# Tuning a nanobody against a DUF2017 family protein

The starting design is a 124-residue nanobody that rests all three CDR loops on a largely helical surface of its target, a DUF2017 family protein from Microbacteriaceae. Every structure and binding effect described here is predicted by computation rather than measured.

Target sequence: MGHGQQGWRVSRIRRQSPSTITVELSVVERMLLSRLAEQLIEVLSDRTDPAMTRLLPNAYPDDPEASAEFYRFTADGLTERKLAGARAVLAAVSNDGPVVLTEPAPVQWLHAITDLRLTIANRLGIAHDGDLGRTDEAAMPLQHSYYWLGELQEQLVEALER

Starting design: QVQLQESGGGLVQAGDSLRLSCAASGRASSLFTVGWFRQAPGKEREFVAGIILIFDLTHYADFVKGRFTISRDNVKNTVYLQMNSLKPEDTAVYYCAAMIPILDIEEPEDYDYWGQGTQVTVSS

Structure prediction before any mutation:
Amino acid sequence: MGHGQQGWRVSRIRRQSPSTITVELSVVERMLLSRLAEQLIEVLSDRTDPAMTRLLPNAYPDDPEASAEFYRFTADGLTERKLAGARAVLAAVSNDGPVVLTEPAPVQWLHAITDLRLTIANRLGIAHDGDLGRTDEAAMPLQHSYYWLGELQEQLVEALER
Amino acid sequence: QVQLQESGGGLVQAGDSLRLSCAASGRASSLFTVGWFRQAPGKEREFVAGIILIFDLTHYADFVKGRFTISRDNVKNTVYLQMNSLKPEDTAVYYCAAMIPILDIEEPEDYDYWGQGTQVTVSS
Repeated sequence: MGHGQQGWRVSRIRRQSPSTITVELSVVERMLLSRLAEQLIEVLSDRTDPAMTRLLPNAYPDDPEASAEFYRFTADGLTERKLAGARAVLAAVSNDGPVVLTEPAPVQWLHAITDLRLTIANRLGIAHDGDLGRTDEAAMPLQHSYYWLGELQEQLVEALER
Repeated sequence: QVQLQESGGGLVQAGDSLRLSCAASGRASSLFTVGWFRQAPGKEREFVAGIILIFDLTHYADFVKGRFTISRDNVKNTVYLQMNSLKPEDTAVYYCAAMIPILDIEEPEDYDYWGQGTQVTVSS
């Protein structure tokens, strides 16, 4: 006994004007985004957290010394941008009213959703696009969250392209 | 398929506490949300409390206001409703419900699996 489309309830993201995008979220979707954003902020706030290596790009995968130099020079700036994105999502979903995004928030949100998906993908054992990861019954709620974030990301990309 | 069974109801006096249990069996690990609803005679079924299992995120109806706490034991696939400071107005059949998709936690029509209910009666 569901409502409308098969599968997940999908958020609705729409461009409302040349300068605004709106995001309609249910109570559950707001709770999920809030919790995920808080977890991402926690990870990003601890430079020693092992999850940081997955959130920071490895520009030199075959050269560990060059990778370490990259992290030394660029990690602080990239981490601050990721923190800003996670905080923007958290602040926006903490209000009861509709979420309205104006520049630079839509791109900040897009990057933040990517980071949220990476944190869930790690827990699911997904190494790259197309992996199934865990398929056991207990992983199903996490899979649903991962796919839901993917749908949100796709809708945001579509809204940005209009 | 999921089966839900409530327990813990009974007759108590105003001010007493009760703990309801909802035991889930079958494909219980796939559940995303478990909710408690109640129905007094002649009234519609109303949302009491719910839990999103992935992070144990809890949501309560306004009338609960800190008197009830929802929790779970994921080893036993059991969700609890701790009801404190019970009032005669809390007299109802309490139902456990569950769903797999990400839908509205307060909307009874969104829940696919329902228990048979357990009677809670609070005398003045």

Residues are numbered sequentially along each chain, not by an antibody scheme. In CDR1, binder R27, S29 and S30 gather around target E137, while F32 lies against target L32 and P141. CDR2 sets I52, I54, F55, L57 and H59 on a mostly hydrophobic patch that includes target M31, L32 and L142. From CDR3, I102 reaches target H144 and W148, and D110 pairs with target R9.

Each mutant is compared with its parent, the best design so far.

## CDR1 and CDR3 around target E137, V28 and R9

With R27Y in place, the target is predicted to be engaged far less well than by the parent. Binder R27 lies along target E137 and forms a salt bridge with it, whereas the mutant cannot be placed reliably on the target. Tyrosine has no positive charge to offer the glutamate, which may explain the loss. R27 stays.

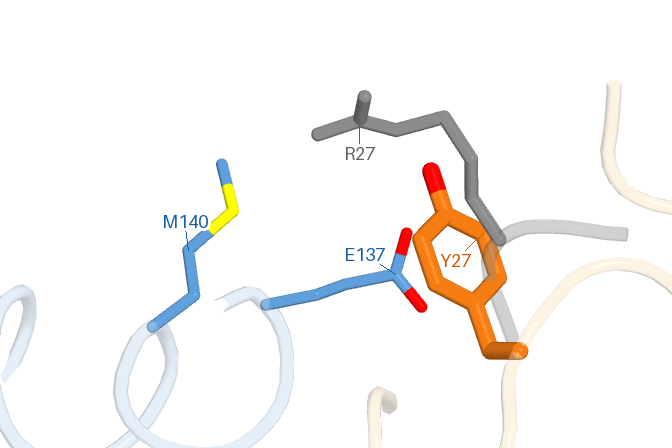
R27Y laid onto the parent's pose, with the old side chain in gray, the new one in orange, and target E137 and M140 in blue. Dashes in these pictures mark polar contacts in a single prediction; the description keeps to bonds found in a majority of the models.

The pair P101G and I105M seems to help predicted binding. Binder P101 only grazes target G7 and W8, and glycine grazes G7 alone. Position 105 rests on target V28 before and after. Glycine may relax the loop, or the flexible methionine may fit V28 better, but the contacts change little and neither mutation can be credited separately. Both pass into the new parent.

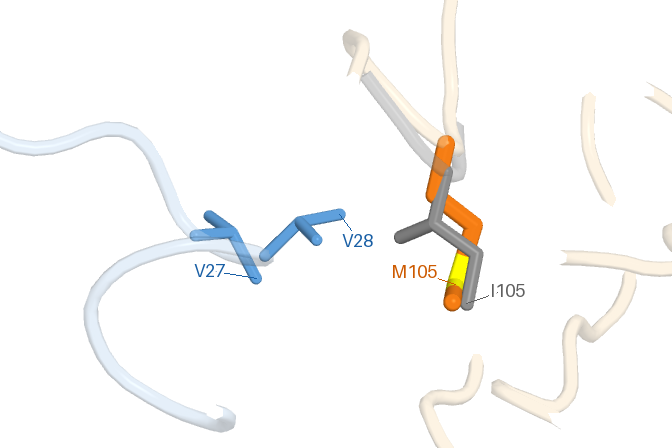
I105M beside target V27 and V28.

In the mutant carrying G26L and D104E, the binder's modelled hold on the target is far weaker. In the parent, G26 just brushes target E137 and D104 just brushes target R9. The mutant has no dependable binding position, and such faint contacts do not explain why. A change in loop shape is possible, since glycine allows backbone angles that leucine disfavors. Both mutations are dropped.

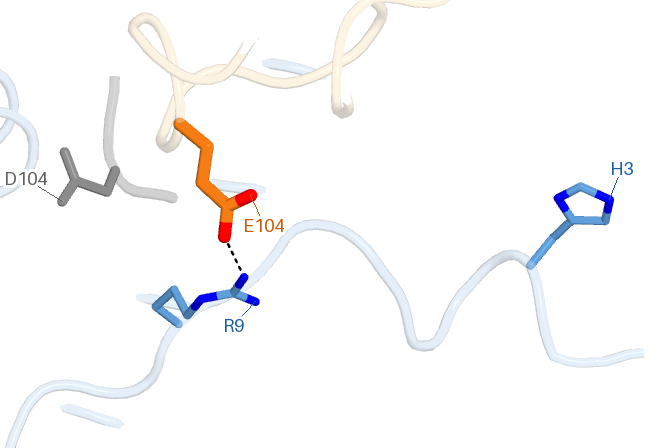
D104E with target H3 and R9.

## The helical face around target M31 and L32

With F32R applied, binding to the target is expected to be greatly reduced. The ring of binder F32 sits against target L32 and P141, both nonpolar, and with arginine there no convincing complex emerges. The likely cause is the cost of moving a charge out of water and into a hydrophobic contact. The parent keeps F32.

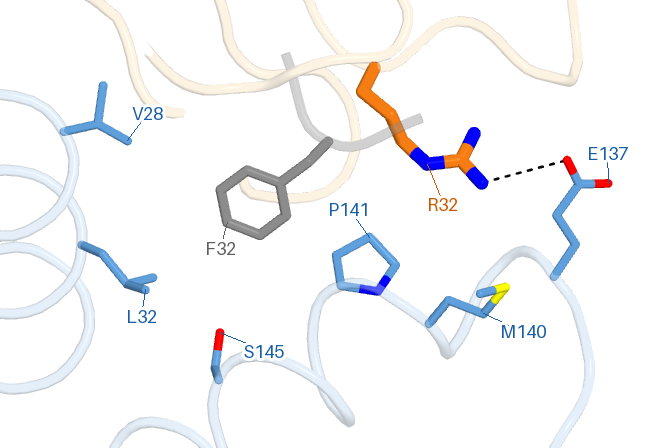
F32R among target residues including L32, M140 and P141.

For L31G together with L57S, the predicted effect on binding is strongly unfavorable. Binder L31 makes only glancing contact with target P141, but L57 leans on target M31 and R35. The mutant's placement is too uncertain to read contacts from. Small, polar serine probably cannot replace the leucine's packing, though glycine could also loosen CDR1. Neither mutation is kept.

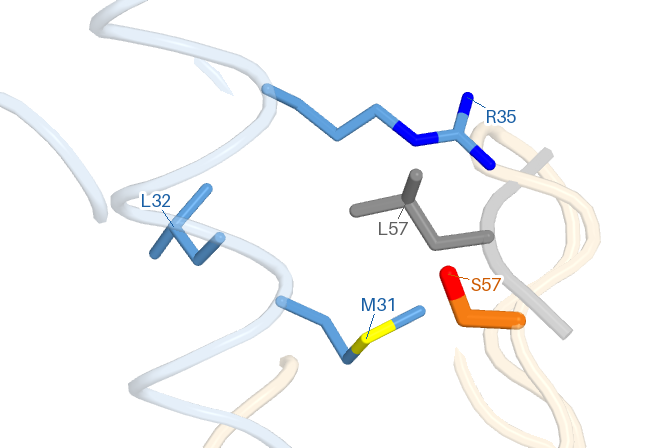
L57S next to target M31, L32 and R35.

In the modelled complex, S30W with I52V is an affinity-reducing change. Position 30 touches target M140 as either serine or tryptophan, so the larger ring finds no new partner. Binder I52 spans target V28, M31 and L32, while the shorter valine reaches only V28. In addition, R27 loses its packing and salt bridge with target E137, and S29 leaves target A138. Thinner packing and a displaced CDR1 may both contribute, and the parent stands.

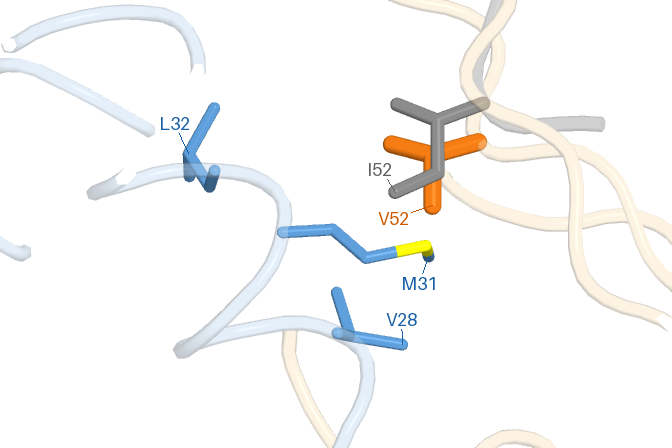
I52V with target V28, M31 and L32.

With A28G and F55R in place, predicted engagement of the target is far worse than the parent's. Binder A28 scarcely meets target E137, whereas F55 lies across target L32, R35, L36 and Q39. The mutant finds no well-defined seat. Arginine would bring a positive charge beside two leucines and another arginine, a plausible mismatch, but the added glycine may share the blame. Both are discarded.

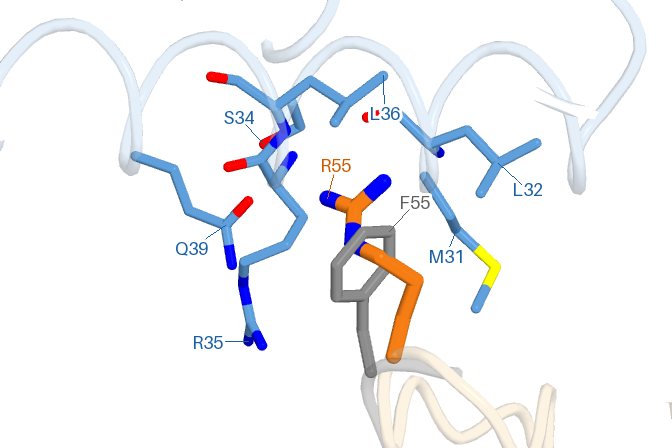
F55R laid onto the parent's pose, with target residues including L32, R35, L36 and Q39.

## CDR3 near the target's N-terminus, CDR2 near L142

L103R seems, by prediction, to help binding. Binder L103 rests against target W8 and R9, while arginine gives up those contacts and only skims target V28. No new salt bridge or hydrogen bond accounts for the gain. Perhaps the loop sits better with a water-loving side chain here, free of the target's N-terminal stretch. R103 joins the parent.

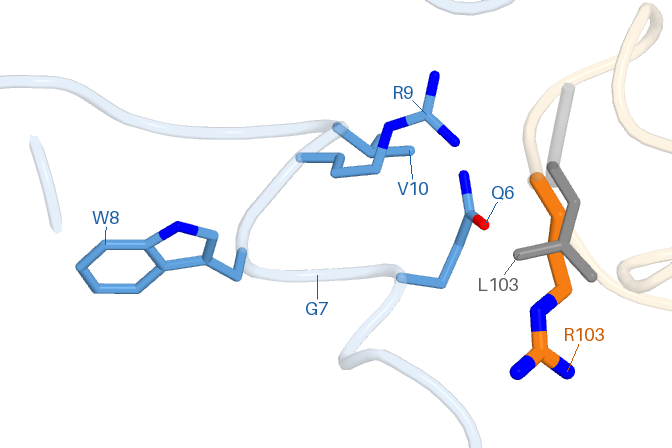
L103R with the target stretch from Q6 to V10.

In the mutant combining I54F and R103V, the computed hold on the target is weaker. Phenylalanine keeps the contacts of I54 with target P141 and L142 and adds target R123. Valine, like R103, hardly reaches target V28. Meanwhile, binder S29 loses its backbone hydrogen bond to target E137 and its packing against E137 and A138. The bulkier ring may push CDR1 aside, or position 103 may miss its charge. The parent is unchanged.

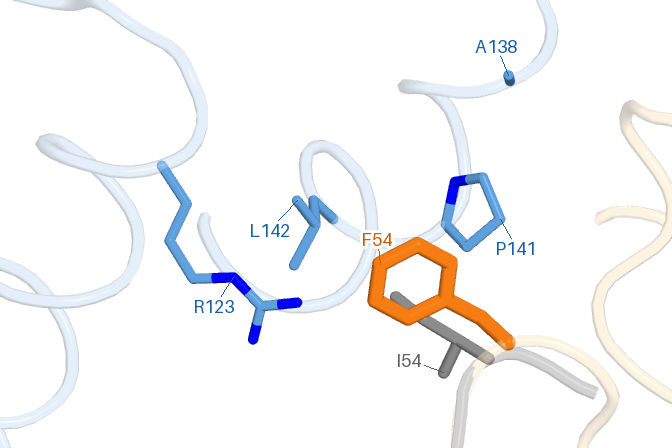
I54F with target R123, A138, P141 and L142.

With F55Y applied, binding is predicted to be enhanced. Tyrosine preserves the ring's contacts with target L32, R35 and L36 and gains a hydrogen bond to target S145. A backbone hydrogen bond to target R35 disappears, as does the contact between binder I52 and target M31. The trade probably pays because the hydroxyl finds a polar partner while the ring still covers the leucines. Y55 is carried forward.

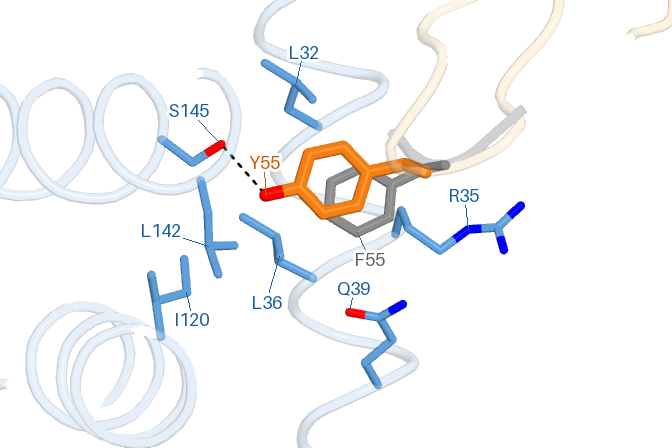
F55Y among target residues including L32, R35, L36 and S145.

## Along target E137 to W148

For S29Q, the prediction is essentially no effect on binding. Glutamine makes the same backbone hydrogen bond to target E137 as serine, and the same contacts with target E137 and A138. A bond made through the backbone can plausibly survive a change of side chain. Nearby, binder A28 gains a backbone hydrogen bond to target E137 while R27 loses its salt bridge, and these shifts may offset each other. The parent retains S29.

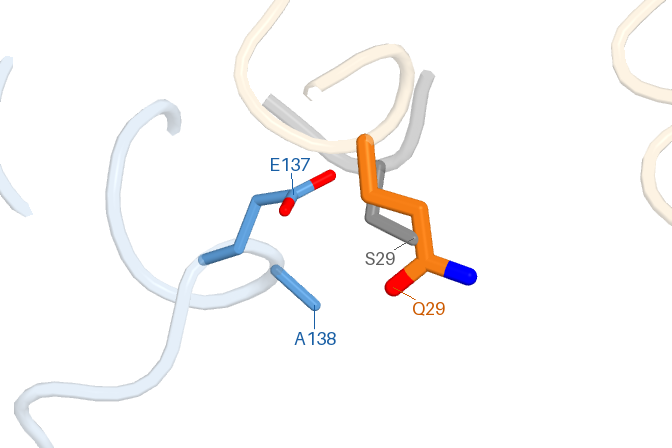
S29Q beside target E137 and A138.

For the binder in complex with the target, I102R is computed to be a strongly affinity-reducing change. Isoleucine nestles against target L32, H144 and W148. Of these, arginine keeps only W148, and it forms salt bridges with target E29 and E151 instead. Binder D104 also gains one with target R9. Charged groups must shed water to pair, so the new bridges probably fail to repay the lost hydrophobic fit. I102 stays.

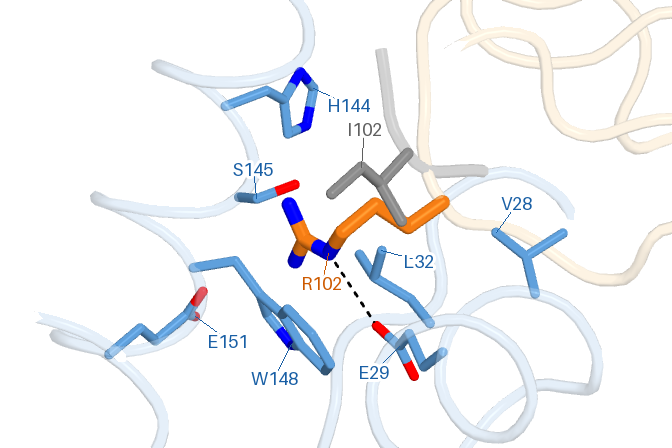
I102R with target residues including E29, L32, H144, W148 and E151.

## The rim of the interface

With R103W in place, the target is predicted to be engaged less well than by the parent. Where arginine only skims target V28, tryptophan lies against target H3, G7 and R9, and binder S29 loses its backbone hydrogen bond to target E137. Both leucine and tryptophan at this position contact the N-terminal stretch, and both fare worse than arginine, suggesting that such packing competes with the fit on the helices. R103 is retained.

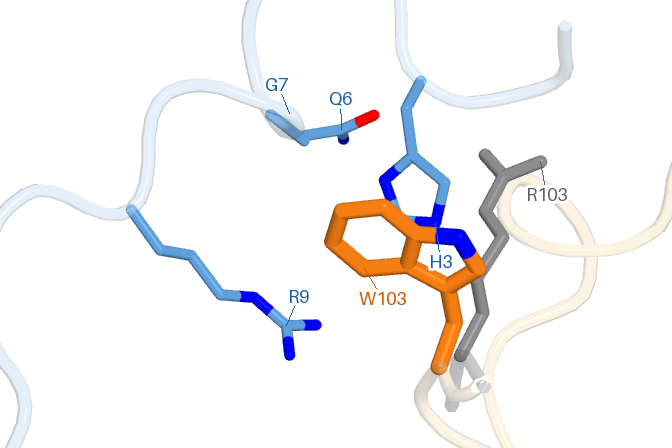
R103W with target H3, Q6, G7 and R9.

T58M seems not to matter for predicted binding. Threonine and methionine alike make only marginal contact with target M31, so the longer side chain apparently finds nothing more to grip. The mutation is not adopted.

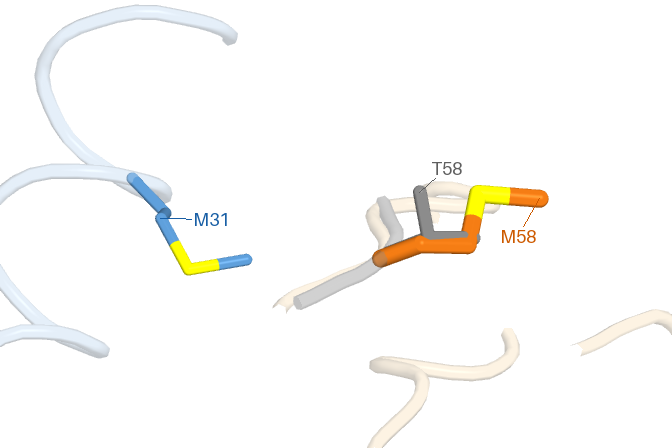
T58M near target M31.

In the D110E mutant, the binder's modelled hold is about the same. Although D110 pairs with target R9 in the starting design, it has no persistent target contact in the current parent, and neither does glutamate. A swap that keeps the charge at an unengaged position would be expected to do little. D110 remains.

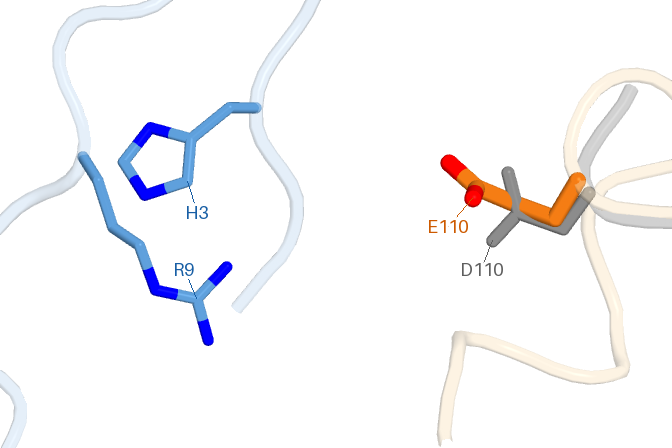
D110E with target H3 and R9.

## The interface as a whole

The best design carries F55Y, P101G, L103R and I105M. It is predicted to bind far better than the starting design, and its interface is modelled with confidence.

Final design: QVQLQESGGGLVQAGDSLRLSCAASGRASSLFTVGWFRQAPGKEREFVAGIILIYDLTHYADFVKGRFTISRDNVKNTVYLQMNSLKPEDTAVYYCAAMIGIRDMEEPEDYDYWGQGTQVTVSS

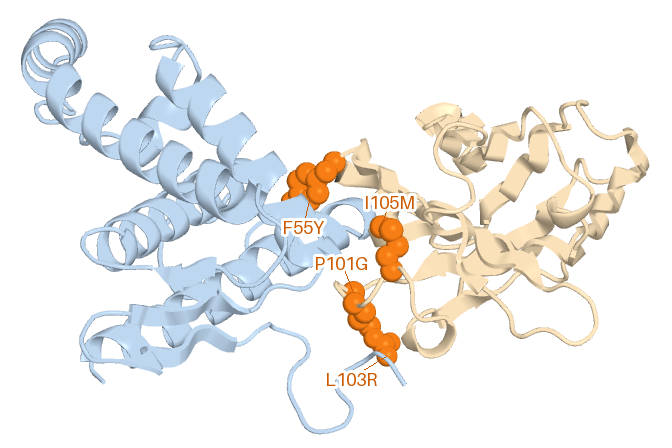
The final complex, with the target in pale blue, the binder in pale orange, and side chains that differ from the start as orange spheres.

The predictions favor a hydrophobic center built around target L32. Binder F32 supplies an aromatic ring, I52 and I102 supply branched aliphatic chains, and I54, L57 and M105 extend the cover to target L142, M31 and V28, respectively. At position 55, tyrosine is preferred, combining ring packing with a hydrogen bond to target S145.

At the edges, they favor keeping CDR1 on target E137, through the arginine at binder position 27 and a backbone hydrogen bond at position 29. Position 103 does best with a lightly engaged arginine, while the mutations tried at 29, 58 and 110 make little difference.

They disfavor arginine in the hydrophobic center, clearly at binder positions 32 and 102 and possibly at 55, as well as large hydrophobic residues at 103. Paired mutations also caution against shrinking positions 52 and 57 or enlarging 30 and 54. On this target, a new contact should always be weighed against the packing and CDR1 contacts it displaces.